# Mutating a minibinder against a Chloroflexota CBS domain protein

The binder covered a surface formed by two helical stretches and an adjoining loop of its target, a CBS domain containing membrane protein from Chloroflexota. This surface combined hydrophobic side chains, charged residues and accessible backbone. All structures were computed, and changes in binding describe how a structure prediction model rated each interface, with nothing measured.

Target sequence: MLARDIMTTPVVTVTADMSIRDLAKILTEKGISGAPVVDDSGRVVGIVSEADVIAKNGFTVADVMQSQVISASEDTPVEVICSLMTNNKINRVPVLSGDRLVGIVTRADIVRAIAKGYIEAGIQADKTIQSA

Starting 74-residue minibinder: SNLSPRERRYILIFLRVLIEGPDEISRRFRREYQRARAEGGSGDALKEAIVAFYRREFGDDKADEAEAFIDAED

Structure prediction before any mutation:
């Protein structure tokens, strides 16, 4: 299972010069807790979460965003994305094709994929054990 | 990050203040939150500080609503 199999598309994005008030409106209206930050070319220049807004000082997305973005490709195995999230203590990973943003994998996407696959894997495991 | 449901509720309260309130009030809220968290962590002292701020700026009814939201169980 690869990033492209579970990723969220289209991706809600924000800009670095956006006010944190407008960011808060977008996060609330879209029901999301964070978003990639893109430049005029659509390239990812940061990532920002609702936790960043209260923890950091400033009034623009640029002031509170994380500029070091941990990303994946469409072909990245989900297990590797899980490791990236755990090791770096992050809840969302933008998915890139080259330098183009094509999706995002969130912790919720991971949980949904595991729950669905876990139910199906449990049925398959029972049959495998019986045939052994 | 693994935020507790209660920790996330403080963030959601701040987002509401940021959306609905004047910029000066949202700046003071953030400073109070950061100060109280640094001094007392995420426990009852933080709740008391945030509810007191909310009562001061928005009155008793709004503060009581904020306190109930912070204390809600999942």
């Amino acid at each position: 299972m690869l990033a492209r199999d579970i990723m969220t598309t289209p991706v809600v994005t924000v800009t670095a010069d956006m006010s944190i008030r407008d960011l808060a409106k977008i996060l609330t209206e879209k029901g999301i807790s964070g978003a990639p930050v893109v430049d005029d070319s659509g390239r990812v220049v940061g990532i920002v979460s609702e936790a960043d807004v209260i923890a950091k000082n400033g009034f623009t997305v640029a002031d509170v965003m994380q500029s070091q973005v941990i990303s994946a490709s469409e072909d990245t195995p989900v297990e590797v994305i899980c490791s990236l999230m755990t090791n770096n203590k992050i809840n969302r990973v933008p998915v890139l094709s080259g330098d183009r943003l094509v999706g995002i994998v969130t912790r919720a996407d991971i949980v949904r994929a595991i729950a669905k696959g876990y139910i199906e894997a449990g049925i398959q495991a029972d049959k495998t054990i019986q045939s052994a | 990050s693994n935020l507790s449901p209660r920790e996330r509720r403080y963030i959601l309260i701040f987002l509401r203040v940021l959306i609905e309130g004047p910029d000066e009030i949202s700046r003071r809220f953030r400073r109070e939150y950061q100060r109280a968290r640094a001094e007392g962590g995420s426990g009852d002292a933080l709740k008391e500080a945030i509810v007191a701020f909310y009562r001061r700026e928005f009155g008793d009814d709004k503060a009581d609503e904020a306190e109930a939201f912070i204390d809600a169980e999942d």

Each candidate was made from the best design so far, called the parent, and compared with it.

## R30->L

Binder R30, in helix 2, hydrogen-bonded to the backbone of target V53, K56 and G58 and lay against I54 and N57. Replacing it with leucine reduced predicted binding, and the starting design remained the parent. L30 touched only target I54, and binder Q34 lost its hydrogen bond to target N57. Leucine's side chain cannot donate hydrogen bonds, which probably loosened the hold on the loop.

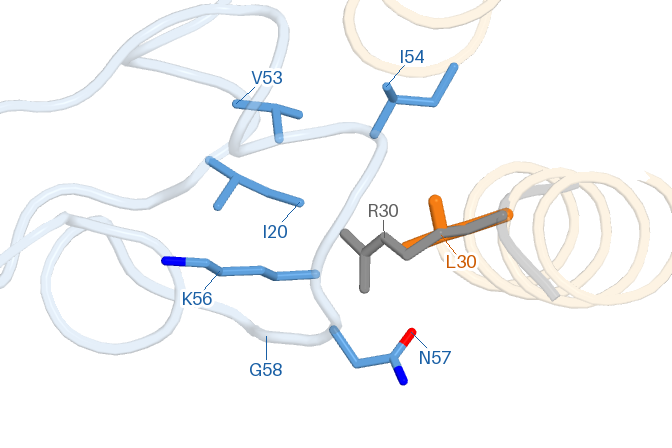
R30->L near target V53, I54, K56 and G58, with the old side chain gray, the new one orange and target residues blue. Each close-up shows one of several predicted models, with close polar atoms joined by dashes; the text counts only contacts that most of the models share.

## R27->E and A72->E

Binder R27, in helix 2, rested on target F59, while loop residue A72 had no steady target contact. The candidate ranked better and became the parent. E27 still rested on F59, and E72 made no steady contact, so the contacts did not explain the gain, and neither mutation could be credited alone.

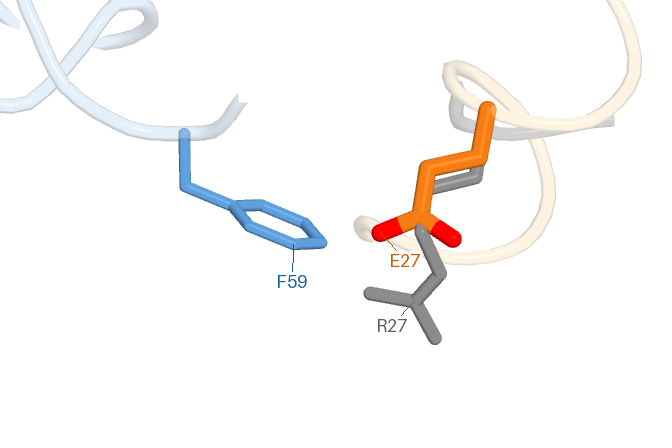
R27->E beside target F59.

## L18->I

In helix 1, binder L18 nestled against target I20, R21 and A24 and made a backbone hydrogen bond to R21. With isoleucine, predicted binding was greatly reduced, and L18 was kept. The binder could no longer be placed confidently. Isoleucine is as large as leucine but branches closer to the backbone, suggesting that shape mattered here as well as hydrophobicity.

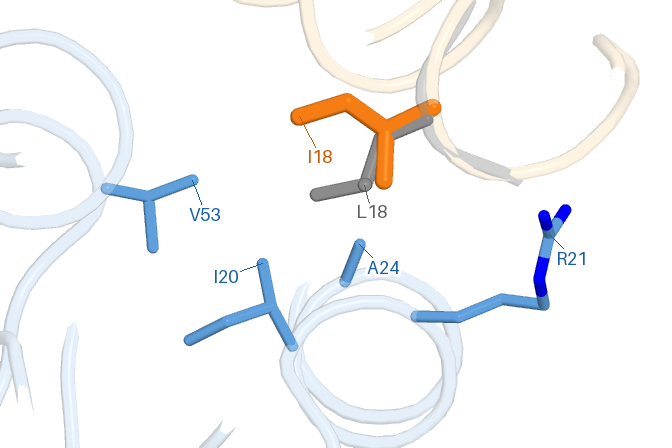
L18->I among target I20, R21, A24 and V53.

## I19->E

Binder I19, also in helix 1, lay against target A24 and K25. The glutamate candidate ranked far worse and was dropped. E19 still touched K25 and made a backbone hydrogen bond to target R21, but it lost A24, and binder L18 stopped packing against R21. No salt bridge formed with K25, so the charge apparently offered little in return for the lost nonpolar contact.

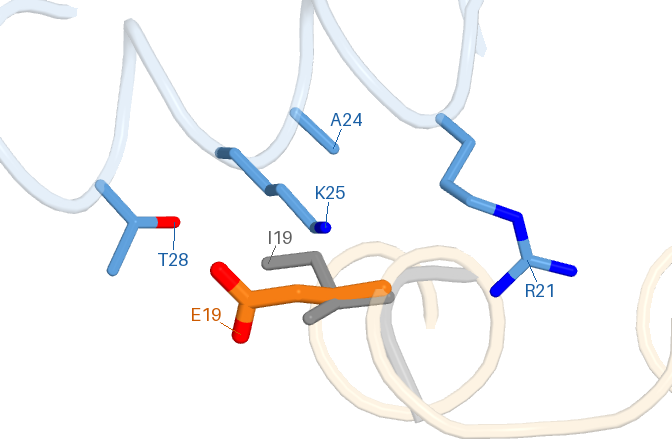
I19->E near target R21, A24, K25 and T28.

## R30->E

This mutation reversed the charge of binder R30, which bonded to the target backbone at V53, K56 and G58. Predicted binding was sharply reduced, and the parent stood. No reliable bound arrangement emerged. Like leucine, glutamate cannot replace arginine's hydrogen bond donors, and its negative charge may also have been unfavorable near backbone carbonyl oxygens.

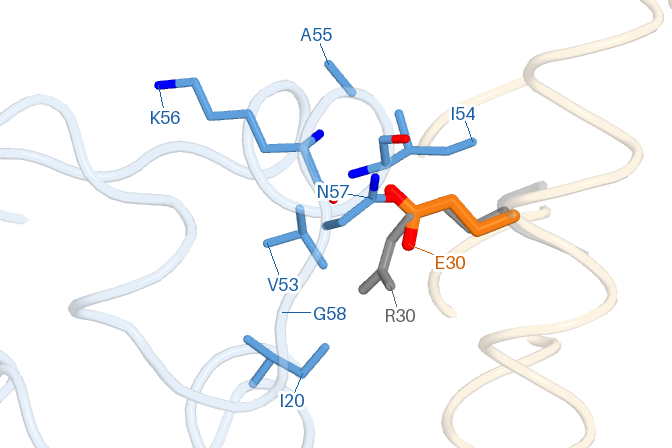
R30->E overlaid on the parent's pose, near target V53, I54, K56 and G58.

## R8->K and Y33->W

Binder R8, in helix 1, formed a salt bridge with target E50, and Y33, in helix 2, leaned on target I54. The pair ranked far worse and was not retained. The modelled complex was too uncertain to assign contacts. Lysine's shorter reach or tryptophan's bulk could have been responsible, but their effects were not separated.

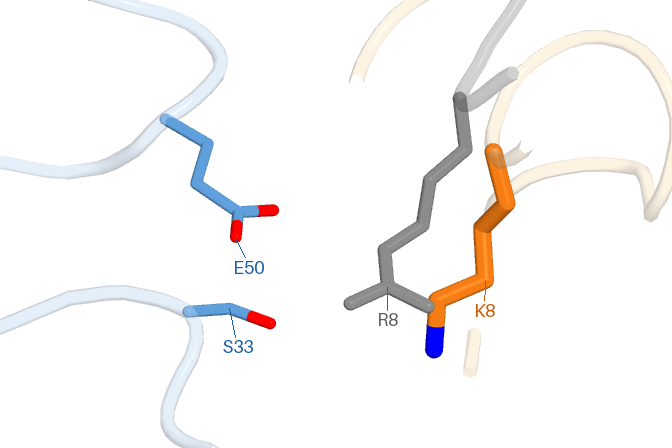
R8->K near target S33 and E50.

## I19->Y and Y33->V

Binder I19, against target A24 and K25, was enlarged, while binder Y33, against target I54, was shortened. The result was a large reduction in predicted binding, leaving the parent in place. The prediction gave no trustworthy placement. Tyrosine may have fitted poorly at position 19, or valine may have fallen short of I54.

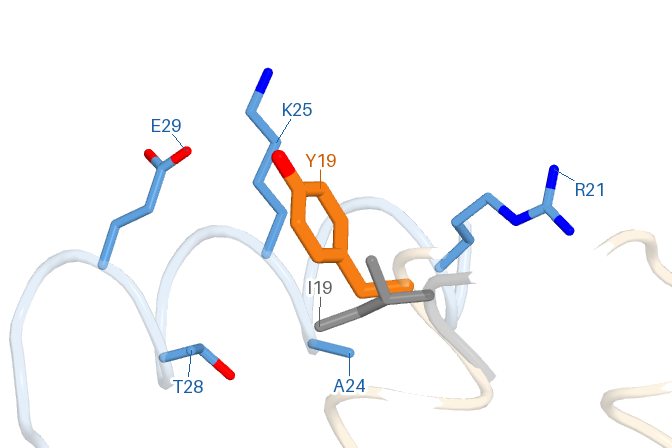
I19->Y near target R21, A24, K25, T28 and E29.

## L15->S

Binder L15, in helix 1, contacted target A24. Serine at this position ranked far worse, so leucine stayed. S15 only grazed target A24 and E50. The salt bridge from binder R8 to target E50 disappeared, as did the hydrogen bond from binder Q34 to target N57. Leucine's nonpolar bulk therefore probably helped seat both helices.

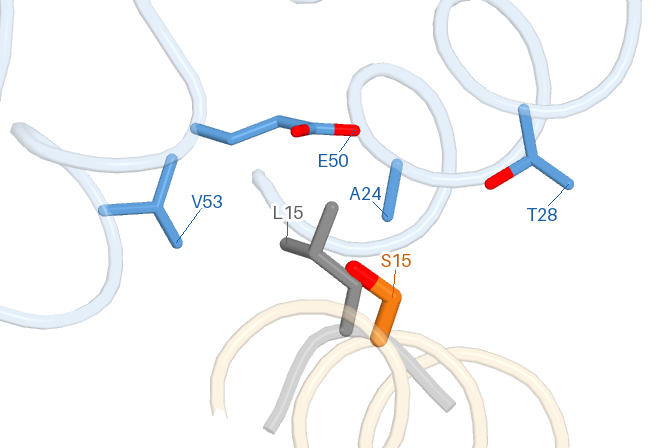
L15->S among target A24, T28, E50 and V53.

## L18->W and F29->W

Tryptophan replaced both binder L18, which sat against target I20, R21 and A24, and binder F29, in helix 2, which only brushed target I54. Predicted binding was greatly reduced, and both mutations were discarded. The binder's position became uncertain. Crowding at position 18 would agree with its sensitivity to isoleucine, although W29 might also have disturbed the binder's own packing.

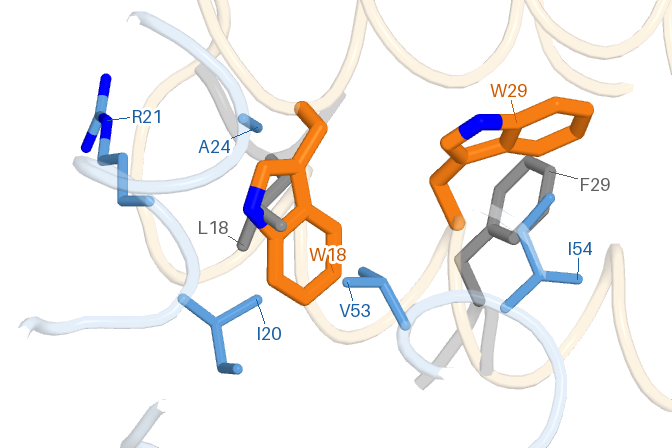
L18->W and F29->W with target I20, R21, A24, V53 and I54.

## L15->D

Aspartate took the place of binder L15, next to target A24. This candidate ranked far worse and was set aside. It yielded no dependable complex. As with serine, a short polar side chain probably could not supply leucine's packing, and repulsion from nearby target E50 may have added to the cost.

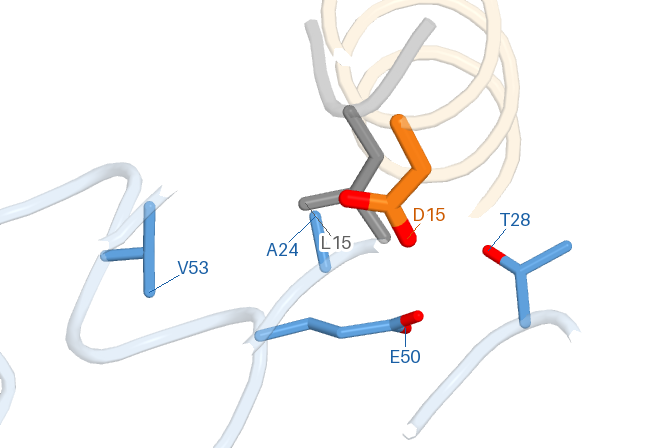
L15->D among target A24, T28, E50 and V53.

## G21->N

Binder G21, in the loop between helices 1 and 2, made a backbone hydrogen bond to target R21. Asparagine improved predicted binding and was carried forward. N21 kept that bond. Elsewhere, binder D23 gained contact with target F59 and binder R30 gained packing against target K56, while binder I11 lost target I54. The benefit may have come from a small shift in how the helices sat, since the new side chain added no contact itself.

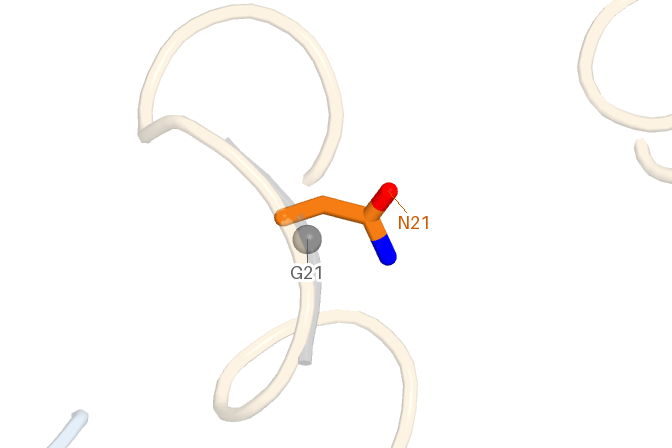
G21->N, with no target residue close enough to be drawn.

## L15->V and R30->H

Binder L15 touched target A24, and binder R30 bonded to the target backbone while lying along I54, K56 and N57. Mutated together, they gave a candidate that ranked far worse, and the parent was retained. No binding mode was predicted with confidence. Both replacements were shorter and may have failed to reach their partners, in line with earlier mutations at these positions, but their individual effects were unknown.

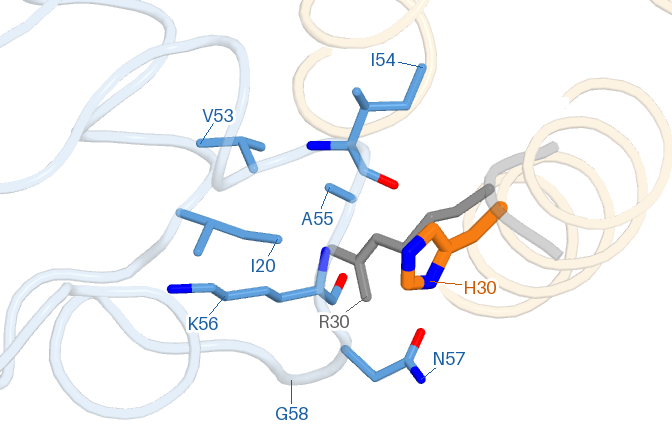
R30->H overlaid on the parent's pose, near target V53, I54, K56, N57 and G58.

## L3->P and E73->P

These mutations lay in loops near the binder's ends, where L3 made glancing contact with target A51 and E73 had no steady partner on the target. Predicted binding improved, making this candidate the parent. Neither proline contacted the target steadily, so direct contacts did not account for the result. Proline restricts the backbone, and stiffening of either end was one possible cause.

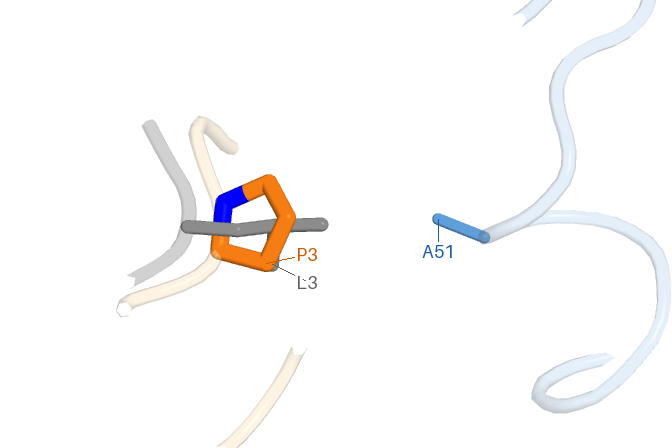
L3->P near target A51.

## N2->K

Binder N2, in the N-terminal loop, rested against target N91. With lysine, predicted binding was essentially unchanged, and the parent kept N2. K2 instead touched the target's C-terminal A132 and hydrogen-bonded to its backbone. One peripheral contact appeared to have been traded for another of similar value.

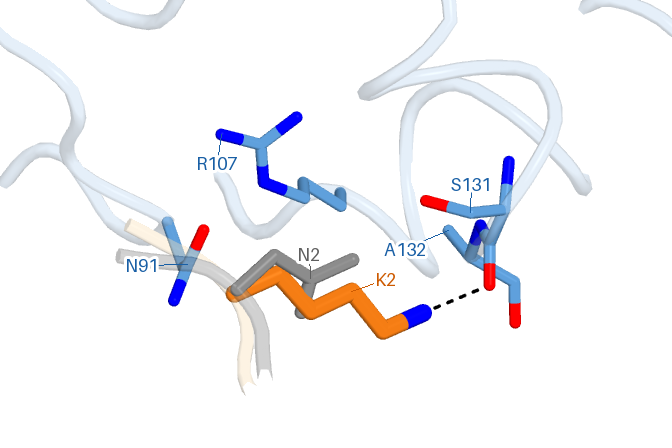
N2->K near target N91, R107, S131 and A132.

## I19->Y and E27->L

In the parent, binder I19 contacted target A24 and K25, and binder E27 contacted target F59. The double mutation ranked far worse and was not kept. Y19 spread across target R21, A24, K25 and T28, with a backbone hydrogen bond to R21, whereas L27 had no steady contact. Binder L18 lost target I20 and its own bond to R21, and binder I11 moved from target A51 to I54. The larger ring may have gained its contacts by displacing L18, although the loss at F59 could also have contributed.

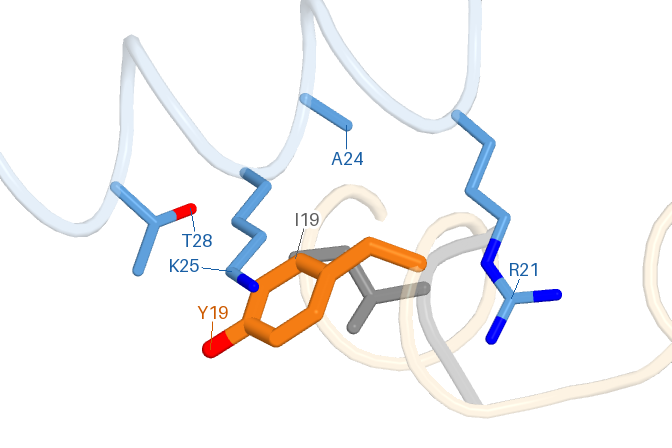
I19->Y near target R21, A24, K25 and T28.

## F14->L and R30->L

Binder F14, in helix 1, covered target V53 and I54, beside the backbone held by binder R30. Leucine at both positions greatly reduced predicted binding, and the parent remained. The binder had no well-defined position on the target. R30->L had already been unfavorable alone in the starting design, and removing the aromatic ring may have further weakened the same patch.

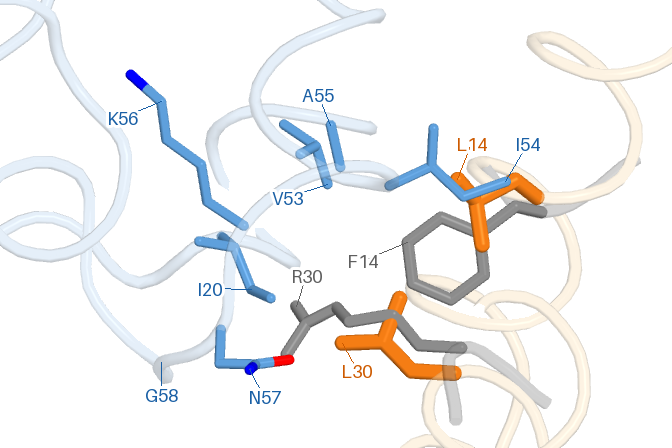
F14->L and R30->L overlaid on the parent's pose, near target V53, I54, K56 and G58.

## The design with L3->P, G21->N, R27->E, A72->E and E73->P

The best design carried these five mutations. It ranked far better than the start, and its interface was predicted with confidence.

Final sequence: SNPSPRERRYILIFLRVLIENPDEISERFRREYQRARAEGGSGDALKEAIVAFYRREFGDDKADEAEAFIDEPD

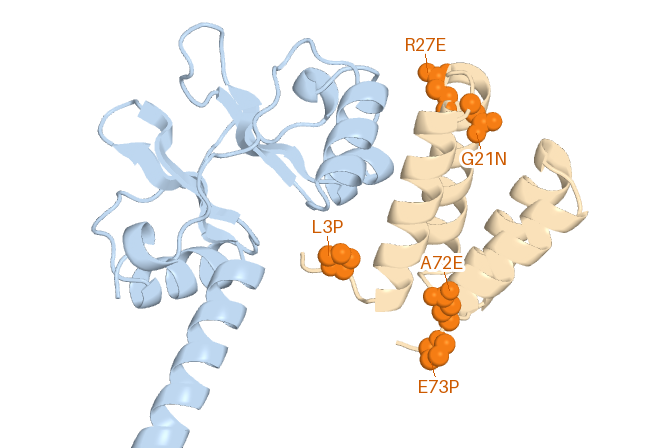
The final complex, with the target pale blue, the binder pale orange and side chains that differ from the start as orange spheres.

## What the predictions favored

On binder helix 1, the predictions favored closely fitting hydrophobic side chains: L15 against target A24 and E50, L18 against I20, R21 and A24, and I19 against A24 and K25. On helix 2, they favored arginine at position 30, probably for its reach and its ability to donate hydrogen bonds to the target backbone at V53, K56 and G58.

The best design also kept binder F14 and Y33 on target I54 and the salt bridge from binder R8 to target E50, though these residues were only mutated in pairs. Binder I11, D23 and Q34 supplied packing, a salt bridge to target R21 and hydrogen bonds, respectively, but were never varied.

The predictions disfavored short polar residues at binder position 15, a reshaped side chain at 18, glutamate and possibly tyrosine at 19, and every tested replacement of R30. Gains in predicted binding came from candidates that changed the loops, ends and edge of the interface while leaving its central side chains intact.